# Tuning a minibinder against an ArsR-type helix-turn-helix protein

The target is an HTH arsR-type domain-containing protein from unclassified candidate division NC10.

Target sequence: MKDMIRLLDALTNPTRMRLVRLLLREELCVCELVDALRTPQYKVSRHLSRLRNIGLVEARRNGRWMYYGIGRRVGLEGFHQDLLKVIDVHLNGSPEVRKDEIRLSRRLTMRRAGHCVVGKTCC

Starting binder sequence: EEERMTALELLRILRRRVYAARDRSRSPEFRRFADKIIAILNGLIEFAEDSGAPDNPESAEHLRRLLRVFDRAAREQ

Computed backbone of the complex, before any changes:
Amino acid sequence: MKDMIRLLDALTNPTRMRLVRLLLREELCVCELVDALRTPQYKVSRHLSRLRNIGLVEARRNGRWMYYGIGRRVGLEGFHQDLLKVIDVHLNGSPEVRKDEIRLSRRLTMRRAGHCVVGKTCC
Amino acid sequence: EEERMTALELLRILRRRVYAARDRSRSPEFRRFADKIIAILNGLIEFAEDSGAPDNPESAEHLRRLLRVFDRAAREQ
């Protein structure tokens, strides 16, 4: 029960819920999350740290860049899988999430050789 | 007669069920668990109120499975 409470508590923040929603679709760097969510880097980094602590998000290094995604073990827990599916579907069509996705899509076209590109706001 | 429930209607019904189970429980740990589920449902309801997200039977089944985990915990209080 305590692990489920920690997971739920981490997802009560609306911005953190939107962040998780983006990571369900793509592995992303901090810069890309900052641009998509219109959220300062220190807040994005704090959100990611909290999500990593509970195992919902994993970081993967590729060269000099850190990429974030949904943890591989999350899909093995029925409760976690069901919660993520509910988030994925119920945020679909949200005006806020549509704006996030538009900004993210534009940012991803800037990748070079498949890697995140440093922007004004981060990296 | 409306045969299918909107995503928003389902979320509101499930929130009511969680409140009722929380109010019956004397377990502090269970009440904290219920409070966190309510907070998640409140967030999802807020997004659904803003978006008009389409009904999705698969999402409803996942939500029902989450609430079965909750109901099981409620019996073990």
């Amino acid at each position: 029960m305590k692990d489920m409470i920690r997971l739920l508590d981490a997802l009560t923040n609306p911005t953190r819920m939107r962040l998780v929603r983006l990571l369900l679709r793509e592995e992303l760097c901090v810069c890309e999350l900052v641009d998509a969510l219109r959220t300062p880097q220190y807040k994005v980094s704090r959100h990611l740290s909290r999500l990593r602590n509970i195992g919902l998000v994993e970081a993967r290094r590729n060269g000099r860049w850190m990429y974030y995604g949904i943890g591989r073990r999350v899909g093995l827990e029925g409760f976690h899988q069901d919660l993520l599916k509910v988030i994925d579907v119920h945020l679909n069509g949200s005006p806020e999430v549509r704006k996030d996705e538009i900004r993210l899509s534009r940012r991803l076209t800037m990748r070079r050789a498949g890697h995140c590109v440093v922007g004004k706001t981060c990296c | 007669e409306e045969e299918r429930m909107t995503a928003l209607e389902l979320l509101r019904i499930l929130r009511r069920r969680v409140y009722a189970a929380r109010d019956r429980s004397r377990s502090p740990e269970f009440r904290r668990f219920a409070d966190k589920i309510i907070a998640i449902l409140n967030g999802l309801i807020e997004f659904a109120e803003d978006s008009g997200a389409p009904d999705n039977p698969e999402s409803a089944e996942h939500l029902r499975r989450l609430l079965r985990v909750f109901d099981r915990a409620a019996r073990e209080q």

All structures and effects on binding described here are computed by a model, not measured.

## Binder helices 2 and 3, from target Asp82 to Thr12

The first variant changes binder Arg65 to Tyr. The arginine, on helix 3, lies against target Asp82 and forms a salt bridge with it. This replacement is predicted to destabilize the complex, so the starting sequence remains the working design. The variant cannot be placed reliably on the target, but a bulky, uncharged ring may be a poor partner for a carboxylate.

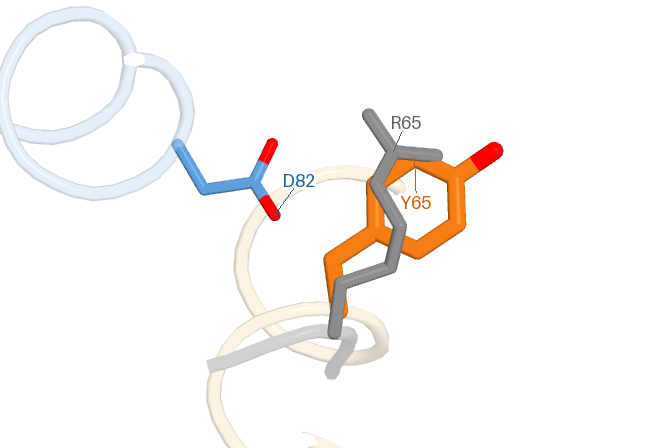
Arg65 to Tyr beside target Asp82, with the old side chain in gray, the new one in orange and the target in blue. In every panel, a dashed line is a polar contact in that particular model; only those that persist from model to model count as bonds in the text.

Next come binder Ile40 to Val and Val69 to Ile. Ile40, on helix 2, contacts target Leu8, Leu11 and Thr12, while Val69, on helix 3, meets target Met4 and Phe79. The pair is predicted to stabilize the complex, and both enter the working design. Val40 keeps target Leu8 and Leu11, and Ile69 keeps only Phe79. The contacts do not explain the gain, and neither replacement can be credited alone.

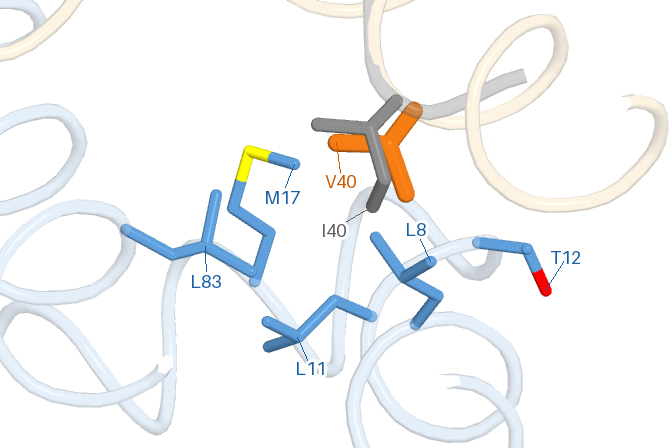
Ile40 to Val among target Leu8, Leu11, Thr12, Met17 and Leu83.

## The middle and end of helix 2

Binder Leu44 to Gln is paired with Gln77 to Gly. Leu44 rests against target Met17 and His90, with a backbone hydrogen bond to the latter, and the terminal Gln77 only grazes target Met1. The prediction is a strongly destabilized complex, and both are dropped. No dependable binding arrangement emerges. A polar amide in place of the leucine is the likelier culprit, although the pair cannot be separated.

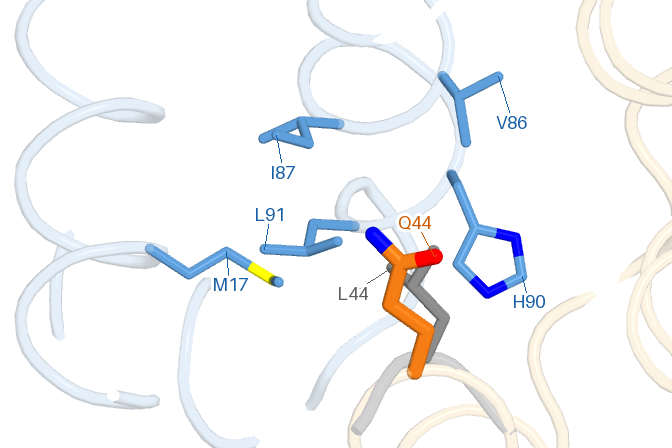
Leu44 to Gln, overlaid on the earlier design's pose, near target Met17, Val86, Ile87, His90 and Leu91.

Another variant combines binder Leu11 to Val with Phe47 to His. The binder's Leu11, on helix 1, brushes target His90, and Phe47 covers target Leu91 and Ser94. Together they are predicted to destabilize the complex severely and are not kept. The model cannot settle on a placement. Histidine may be too polar to cover Leu91, or the shorter valine may support the binder's fold less well.

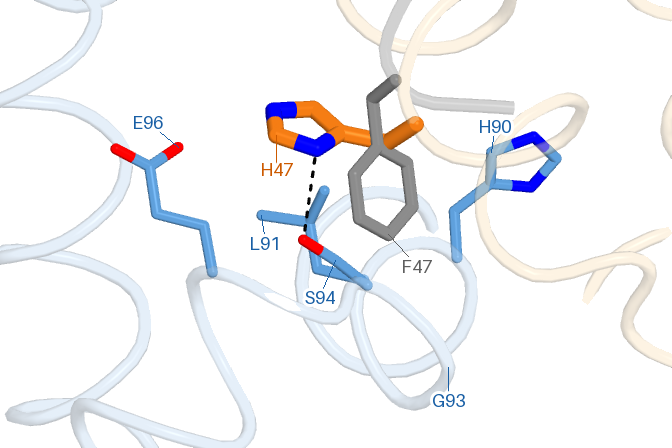
Phe47 to His near target His90, Leu91, Gly93, Ser94 and Glu96.

Changing binder Phe47 to Glu alone puts a carboxylate where the ring meets target Leu91 and Ser94. The complex is predicted to be less stable, so phenylalanine stays. Glu47 still reaches both residues and even adds a hydrogen bond to Ser94. That bond apparently does not repay the loss of a large nonpolar surface, or the cost of stripping water from a charge.

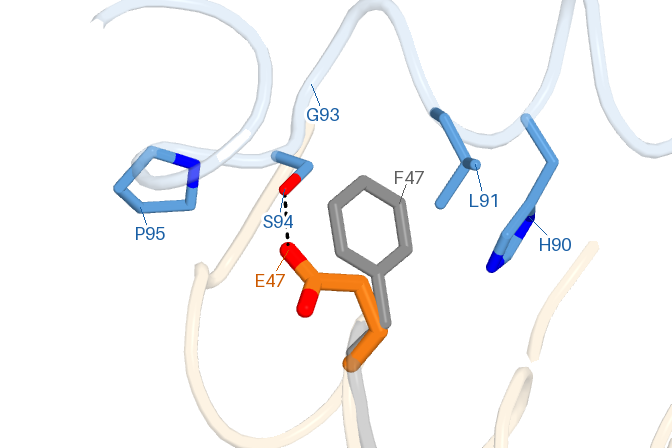
Phe47 to Glu near target His90, Leu91, Gly93, Ser94 and Pro95.

One helical turn back, the replacement is binder Gly43 to Ile. The glycine makes no consistent contact with the target. Here the model predicts a large stabilization of the complex, and Ile43 joins the working design. The new side chain reaches target Thr12, Asn13, Pro14 and Met17, where the target's first helix turns into the next. It probably fills space that glycine leaves empty, and removing a flexible glycine may also steady helix 2.

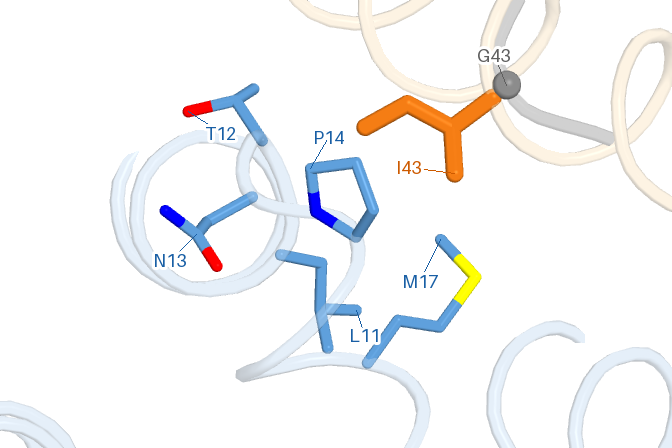
Gly43 to Ile beside target Leu11, Thr12, Asn13, Pro14 and Met17.

## The target's N-terminus and His90

Binder Phe33 to Val comes with Asp50 to Met. Phe33 spreads across target Met1, Met4, Ile5 and Leu8, whereas Asp50 only skims target Pro95. This variant is predicted to destabilize the complex and is set aside. Val33 holds only Ile5, and Met50 makes glancing contact with Pro95 and Glu96. Lost coverage of the target's nonpolar first helix is the most plausible cause.

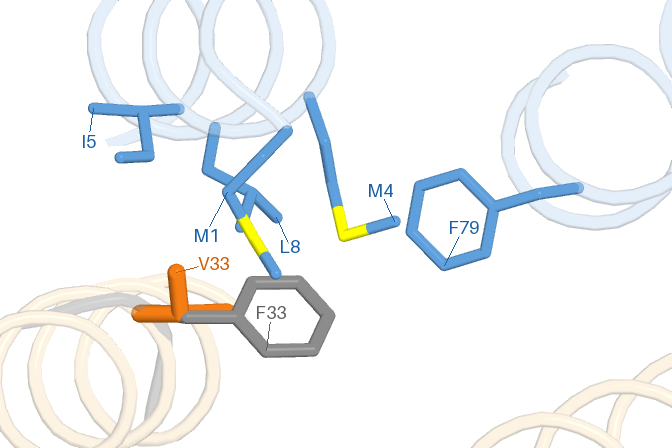
Phe33 to Val with target Met1, Met4, Ile5, Leu8 and Phe79.

The following variant introduces two charges, binder Leu11 to Lys and Phe30 to Asp. In the working design, Leu11 leans on target His90 and Phe30 lightly touches target Met1. Predicted stability of the complex falls sharply, and neither is kept.

Lys11 hydrogen-bonds to His90 and Asp30 still grazes Met1. Elsewhere, binder Phe33, Asp50 and Ser59 pick up target Phe79, Pro95 and Val89, respectively, but binder Leu44 loses its backbone hydrogen bond to His90. The lysine may disturb how His90 sits, and either charge could unsettle the binder's own packing.

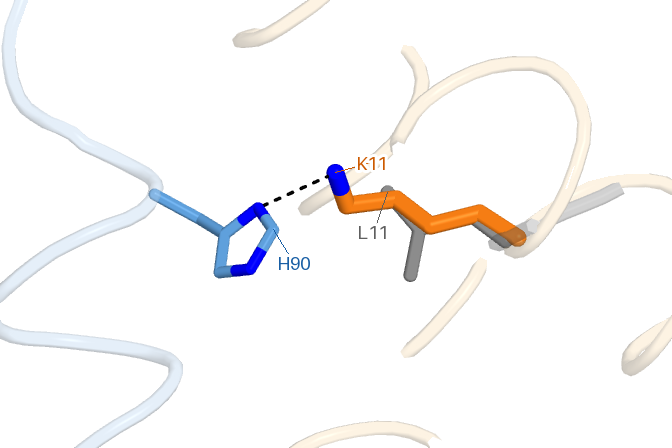
Leu11 to Lys on the binder, next to target His90.

## Around target Lys85, His90 and Asp9

Binder Leu44 to Ile is combined with Glu58 to Pro. Leu44 contacts target Met17 and His90, and Glu58, near the start of helix 3, forms a salt bridge with target Lys85. The complex is predicted to be about as stable as before, and the working design stays as it is. Ile44 keeps Met17 and His90 and adds target Ile87, though without the backbone hydrogen bond. Pro58 makes no lasting contact. Unless the effects cancel, position 44 accepts a similar aliphatic residue and the salt bridge matters little.

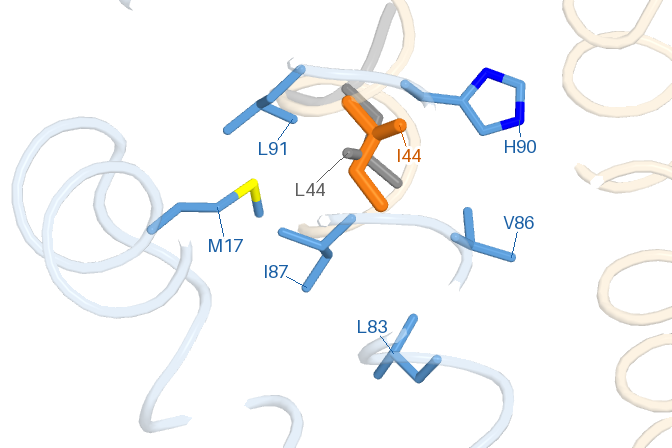
Leu44 to Ile among target Met17, Leu83, Val86, Ile87, His90 and Leu91.

Then come binder Lys36 to Glu and Glu58 to Trp. Lys36 lies along target Leu8 and forms a salt bridge with Asp9, while Glu58 pairs with target Lys85. A strong destabilization of the complex is predicted, and both are discarded. The binder's position on the target becomes uncertain. Glu36 would probably repel Asp9, though the bulky tryptophan may share the blame.

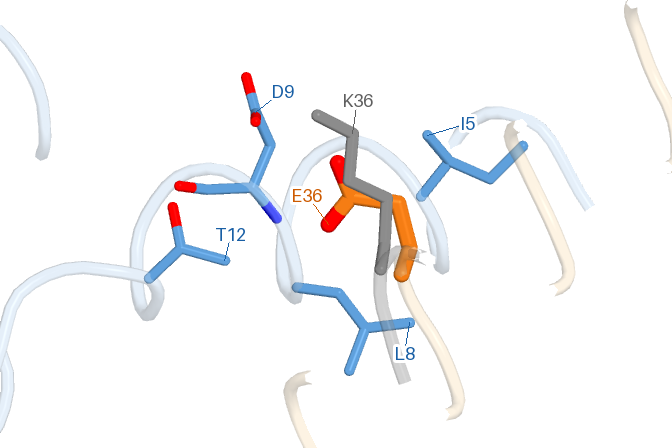
Lys36 to Glu, overlaid on the earlier design's pose, near target Ile5, Leu8, Asp9 and Thr12.

On its own, binder Glu58 to Ala trims away the side chain that pairs with target Lys85. The predicted stability of the complex is essentially unchanged, and Glu58 is retained. Ala58 has no regular target contact, while binder Ala48 comes against His90. The salt bridge appears dispensable, perhaps because water solvates both charges well. That points toward Glu36 as the trouble in the previous variant, without clearing the tryptophan.

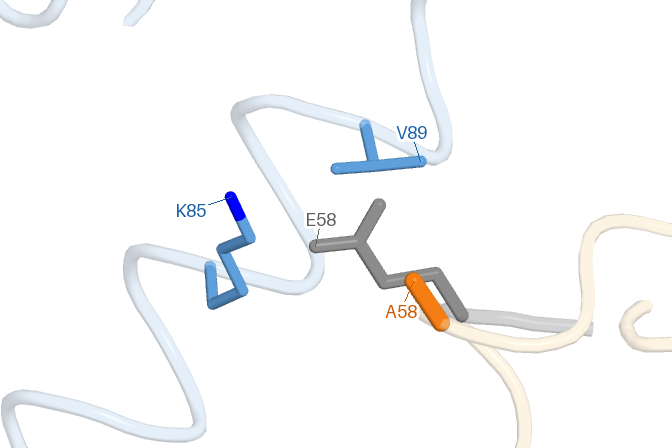
Glu58 to Ala near target Lys85 and Val89.

## Helices 1 and 2, and the loop before helix 3

Two earlier replacements now appear together, binder Leu11 to Lys and Phe33 to Val. The leucine contacts target His90, and the phenylalanine spans target Met1, Met4, Ile5 and Leu8. This combination is predicted to destabilize the complex greatly and is not adopted.

Val33 reaches only Met4 and Ile5. Lys11 again hydrogen-bonds to His90, and binder Leu44 again loses its backbone bond there. Binder Val40 loses target Leu8, and binder Phe47 trades target Met17 for Val97, while Asp50 and Ser59 gain the same contacts as in the other Lys11 variant. The repeated pattern casts suspicion on Lys11, although it never appears alone.

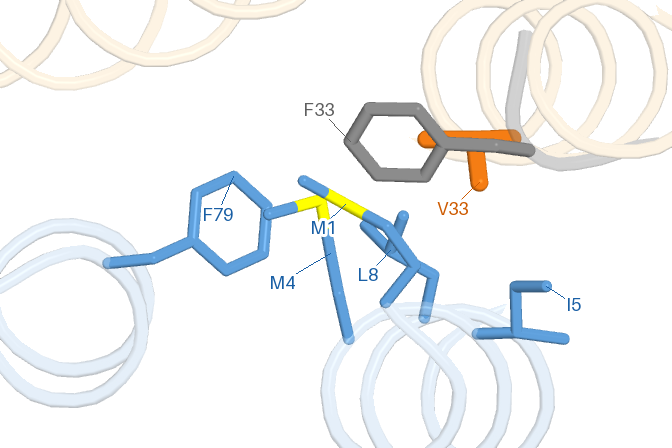
Phe33 to Val, here in the Lys11 variant, with target Met1, Met4, Ile5, Leu8 and Phe79.

Binder Asp50 to Met returns, this time with Asn56 to Phe. Asp50 skims target Pro95, and Asn56, in the loop before helix 3, just reaches target Val89. The model predicts no real change in the stability of the complex, so neither is carried forward. Phe56 lies across target Val89, His90, Asn92 and Gly93, Met50 stays peripheral, and binder Glu58 loses its salt bridge. Extra contact at this edge seems to buy little. The result also suggests that Val33 caused the earlier loss in its pairing with Met50.

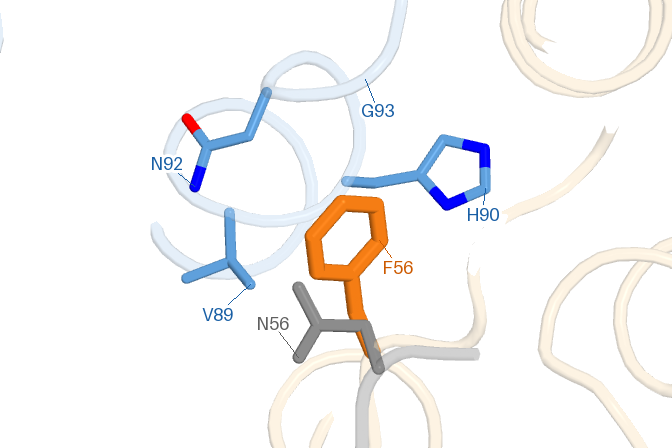
Asn56 to Phe beside target Val89, His90, Asn92 and Gly93.

## Along the target helix from Phe79 to His90

The next variant changes binder Leu44 to Ala and Arg65 to Ala. Leu44 sits against target Met17 and His90, and Arg65 forms the salt bridge to target Asp82. The complex is predicted to be far less stable, and both original residues stay. The alanines keep only faint contact with His90 and Asp82, respectively, although binder Ser59 gains target Val89. A cavity at 44 and an abandoned carboxylate could both contribute.

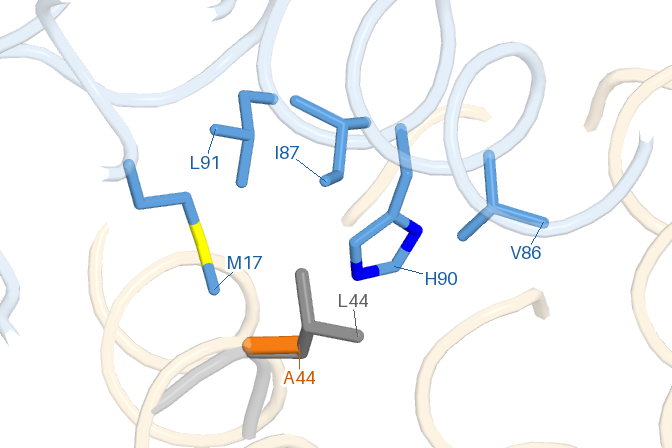
Leu44 to Ala among target Met17, Val86, Ile87, His90 and Leu91.

The same binder positions, facing target Met17, His90 and Asp82, next receive Leu44 to Met and Arg65 to Trp. These are predicted to destabilize the complex and are left out. Met44 contacts target Met17, Val86 and Ile87 but loses His90. Trp65 lies against Asp82 without a salt bridge, and binder His62 loses its hydrogen bond to that aspartate. Binder Phe47, Ser59 and Leu66 gain target Glu96, Val89 and Val86, respectively. As with tyrosine, a large ring may suit Asp82 poorly, but the methionine's share is unknown.

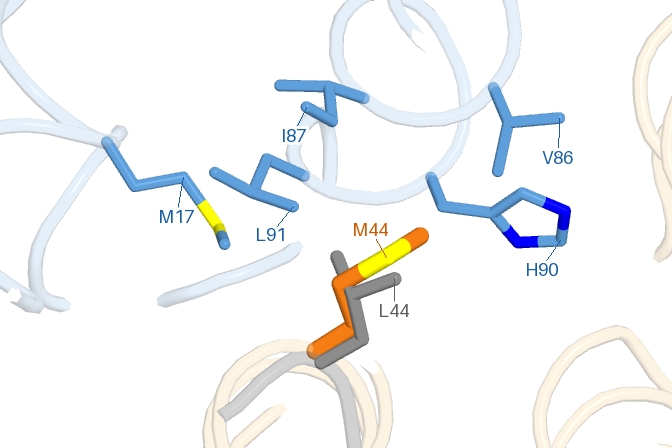
Leu44 to Met among target Met17, Val86, Ile87, His90 and Leu91.

On helix 3, binder Ser59 to Ala is paired with Leu66 to Ile. Ser59 touches target His90, and Leu66 contacts target Phe79, Asp82 and Leu83. Predictions show the pair stabilizing the complex, and both go into the working design. The new residues meet the same partners as the old ones, so the contacts offer no explanation. Alanine's preference for helices or a closer fit of isoleucine could be responsible.

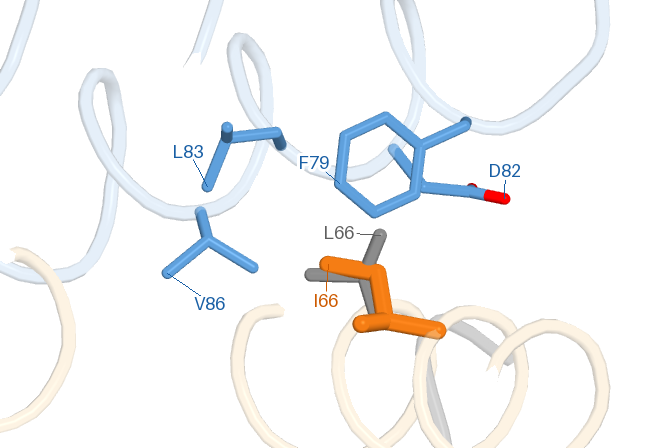
Leu66 to Ile against target Phe79, Asp82, Leu83 and Val86.

Binder Arg65 to Asn removes the positive charge that pairs with target Asp82. The complex is predicted to be neither stabilized nor destabilized appreciably, and Arg65 stays. Asn65 remains against Asp82 and hydrogen-bonds to it. A compact polar partner therefore seems sufficient, and lost charge alone probably does not explain the tyrosine result.

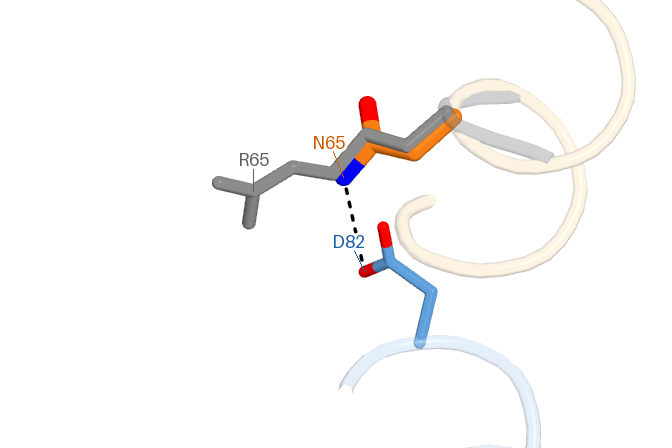
Arg65 to Asn beside target Asp82.

## Helix 2 at target Leu8

Binder Ile37 to Leu alters a side chain that rests on target Leu8. The replacement is predicted to stabilize the complex and becomes part of the working design. Leu37 contacts the same target residue, so no new partner accounts for the gain. Leucine may fit more comfortably, and it generally favors helices more than the beta-branched isoleucine does.

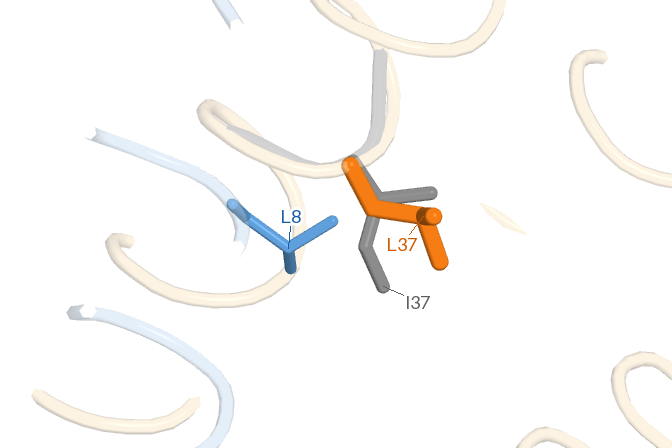
Ile37 to Leu against target Leu8.

## The complex and what the target wants

The best design overall carries Ile37 to Leu, Ile40 to Val, Gly43 to Ile, Ser59 to Ala, Leu66 to Ile and Val69 to Ile. Its interface is modelled with confidence, and its complex is predicted to be much more stable than the starting one.

Final binder sequence: EEERMTALELLRILRRRVYAARDRSRSPEFRRFADKLIAVLNILIEFAEDSGAPDNPEAAEHLRRILRIFDRAAREQ

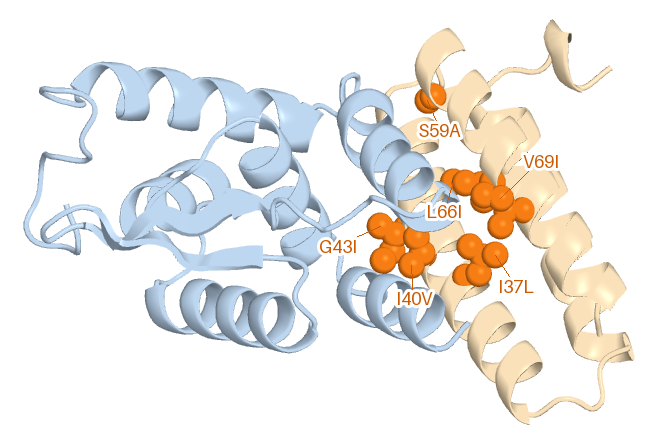
The whole final complex, with the target in pale blue, the binder in pale orange and side chains that differ from the start as orange spheres.

The predictions favor a continuous nonpolar face on binder helix 2. That means a large ring at 33 over target Met1, Met4, Ile5 and Leu8, leucine at 37 and valine at 40 against Leu8, and isoleucine at 43 beside Thr12 through Met17, the clearest gain from a single replacement. Further along, they favor leucine or isoleucine at 44 against target Met17 and His90, and phenylalanine at 47 over Leu91.

On helix 3, they favor alanine at 59 beside target His90 and isoleucines at 66 and 69 near Leu83 and Phe79, though each of these is seen only in a paired change. Target Asp82 appears content with arginine or asparagine at binder position 65, and Lys36 seems worth keeping opposite target Asp9. Binder positions 50, 56 and 58 look more forgiving.

The predictions disfavor glutamate at binder position 47 and a large aromatic residue at 65. Less certainly, they argue against shrinking 33 or 44, a polar residue at 44, an acid at 36, and lysine in place of the binder's Leu11. A new hydrogen bond is not predicted to make up for lost nonpolar packing in any of these variants.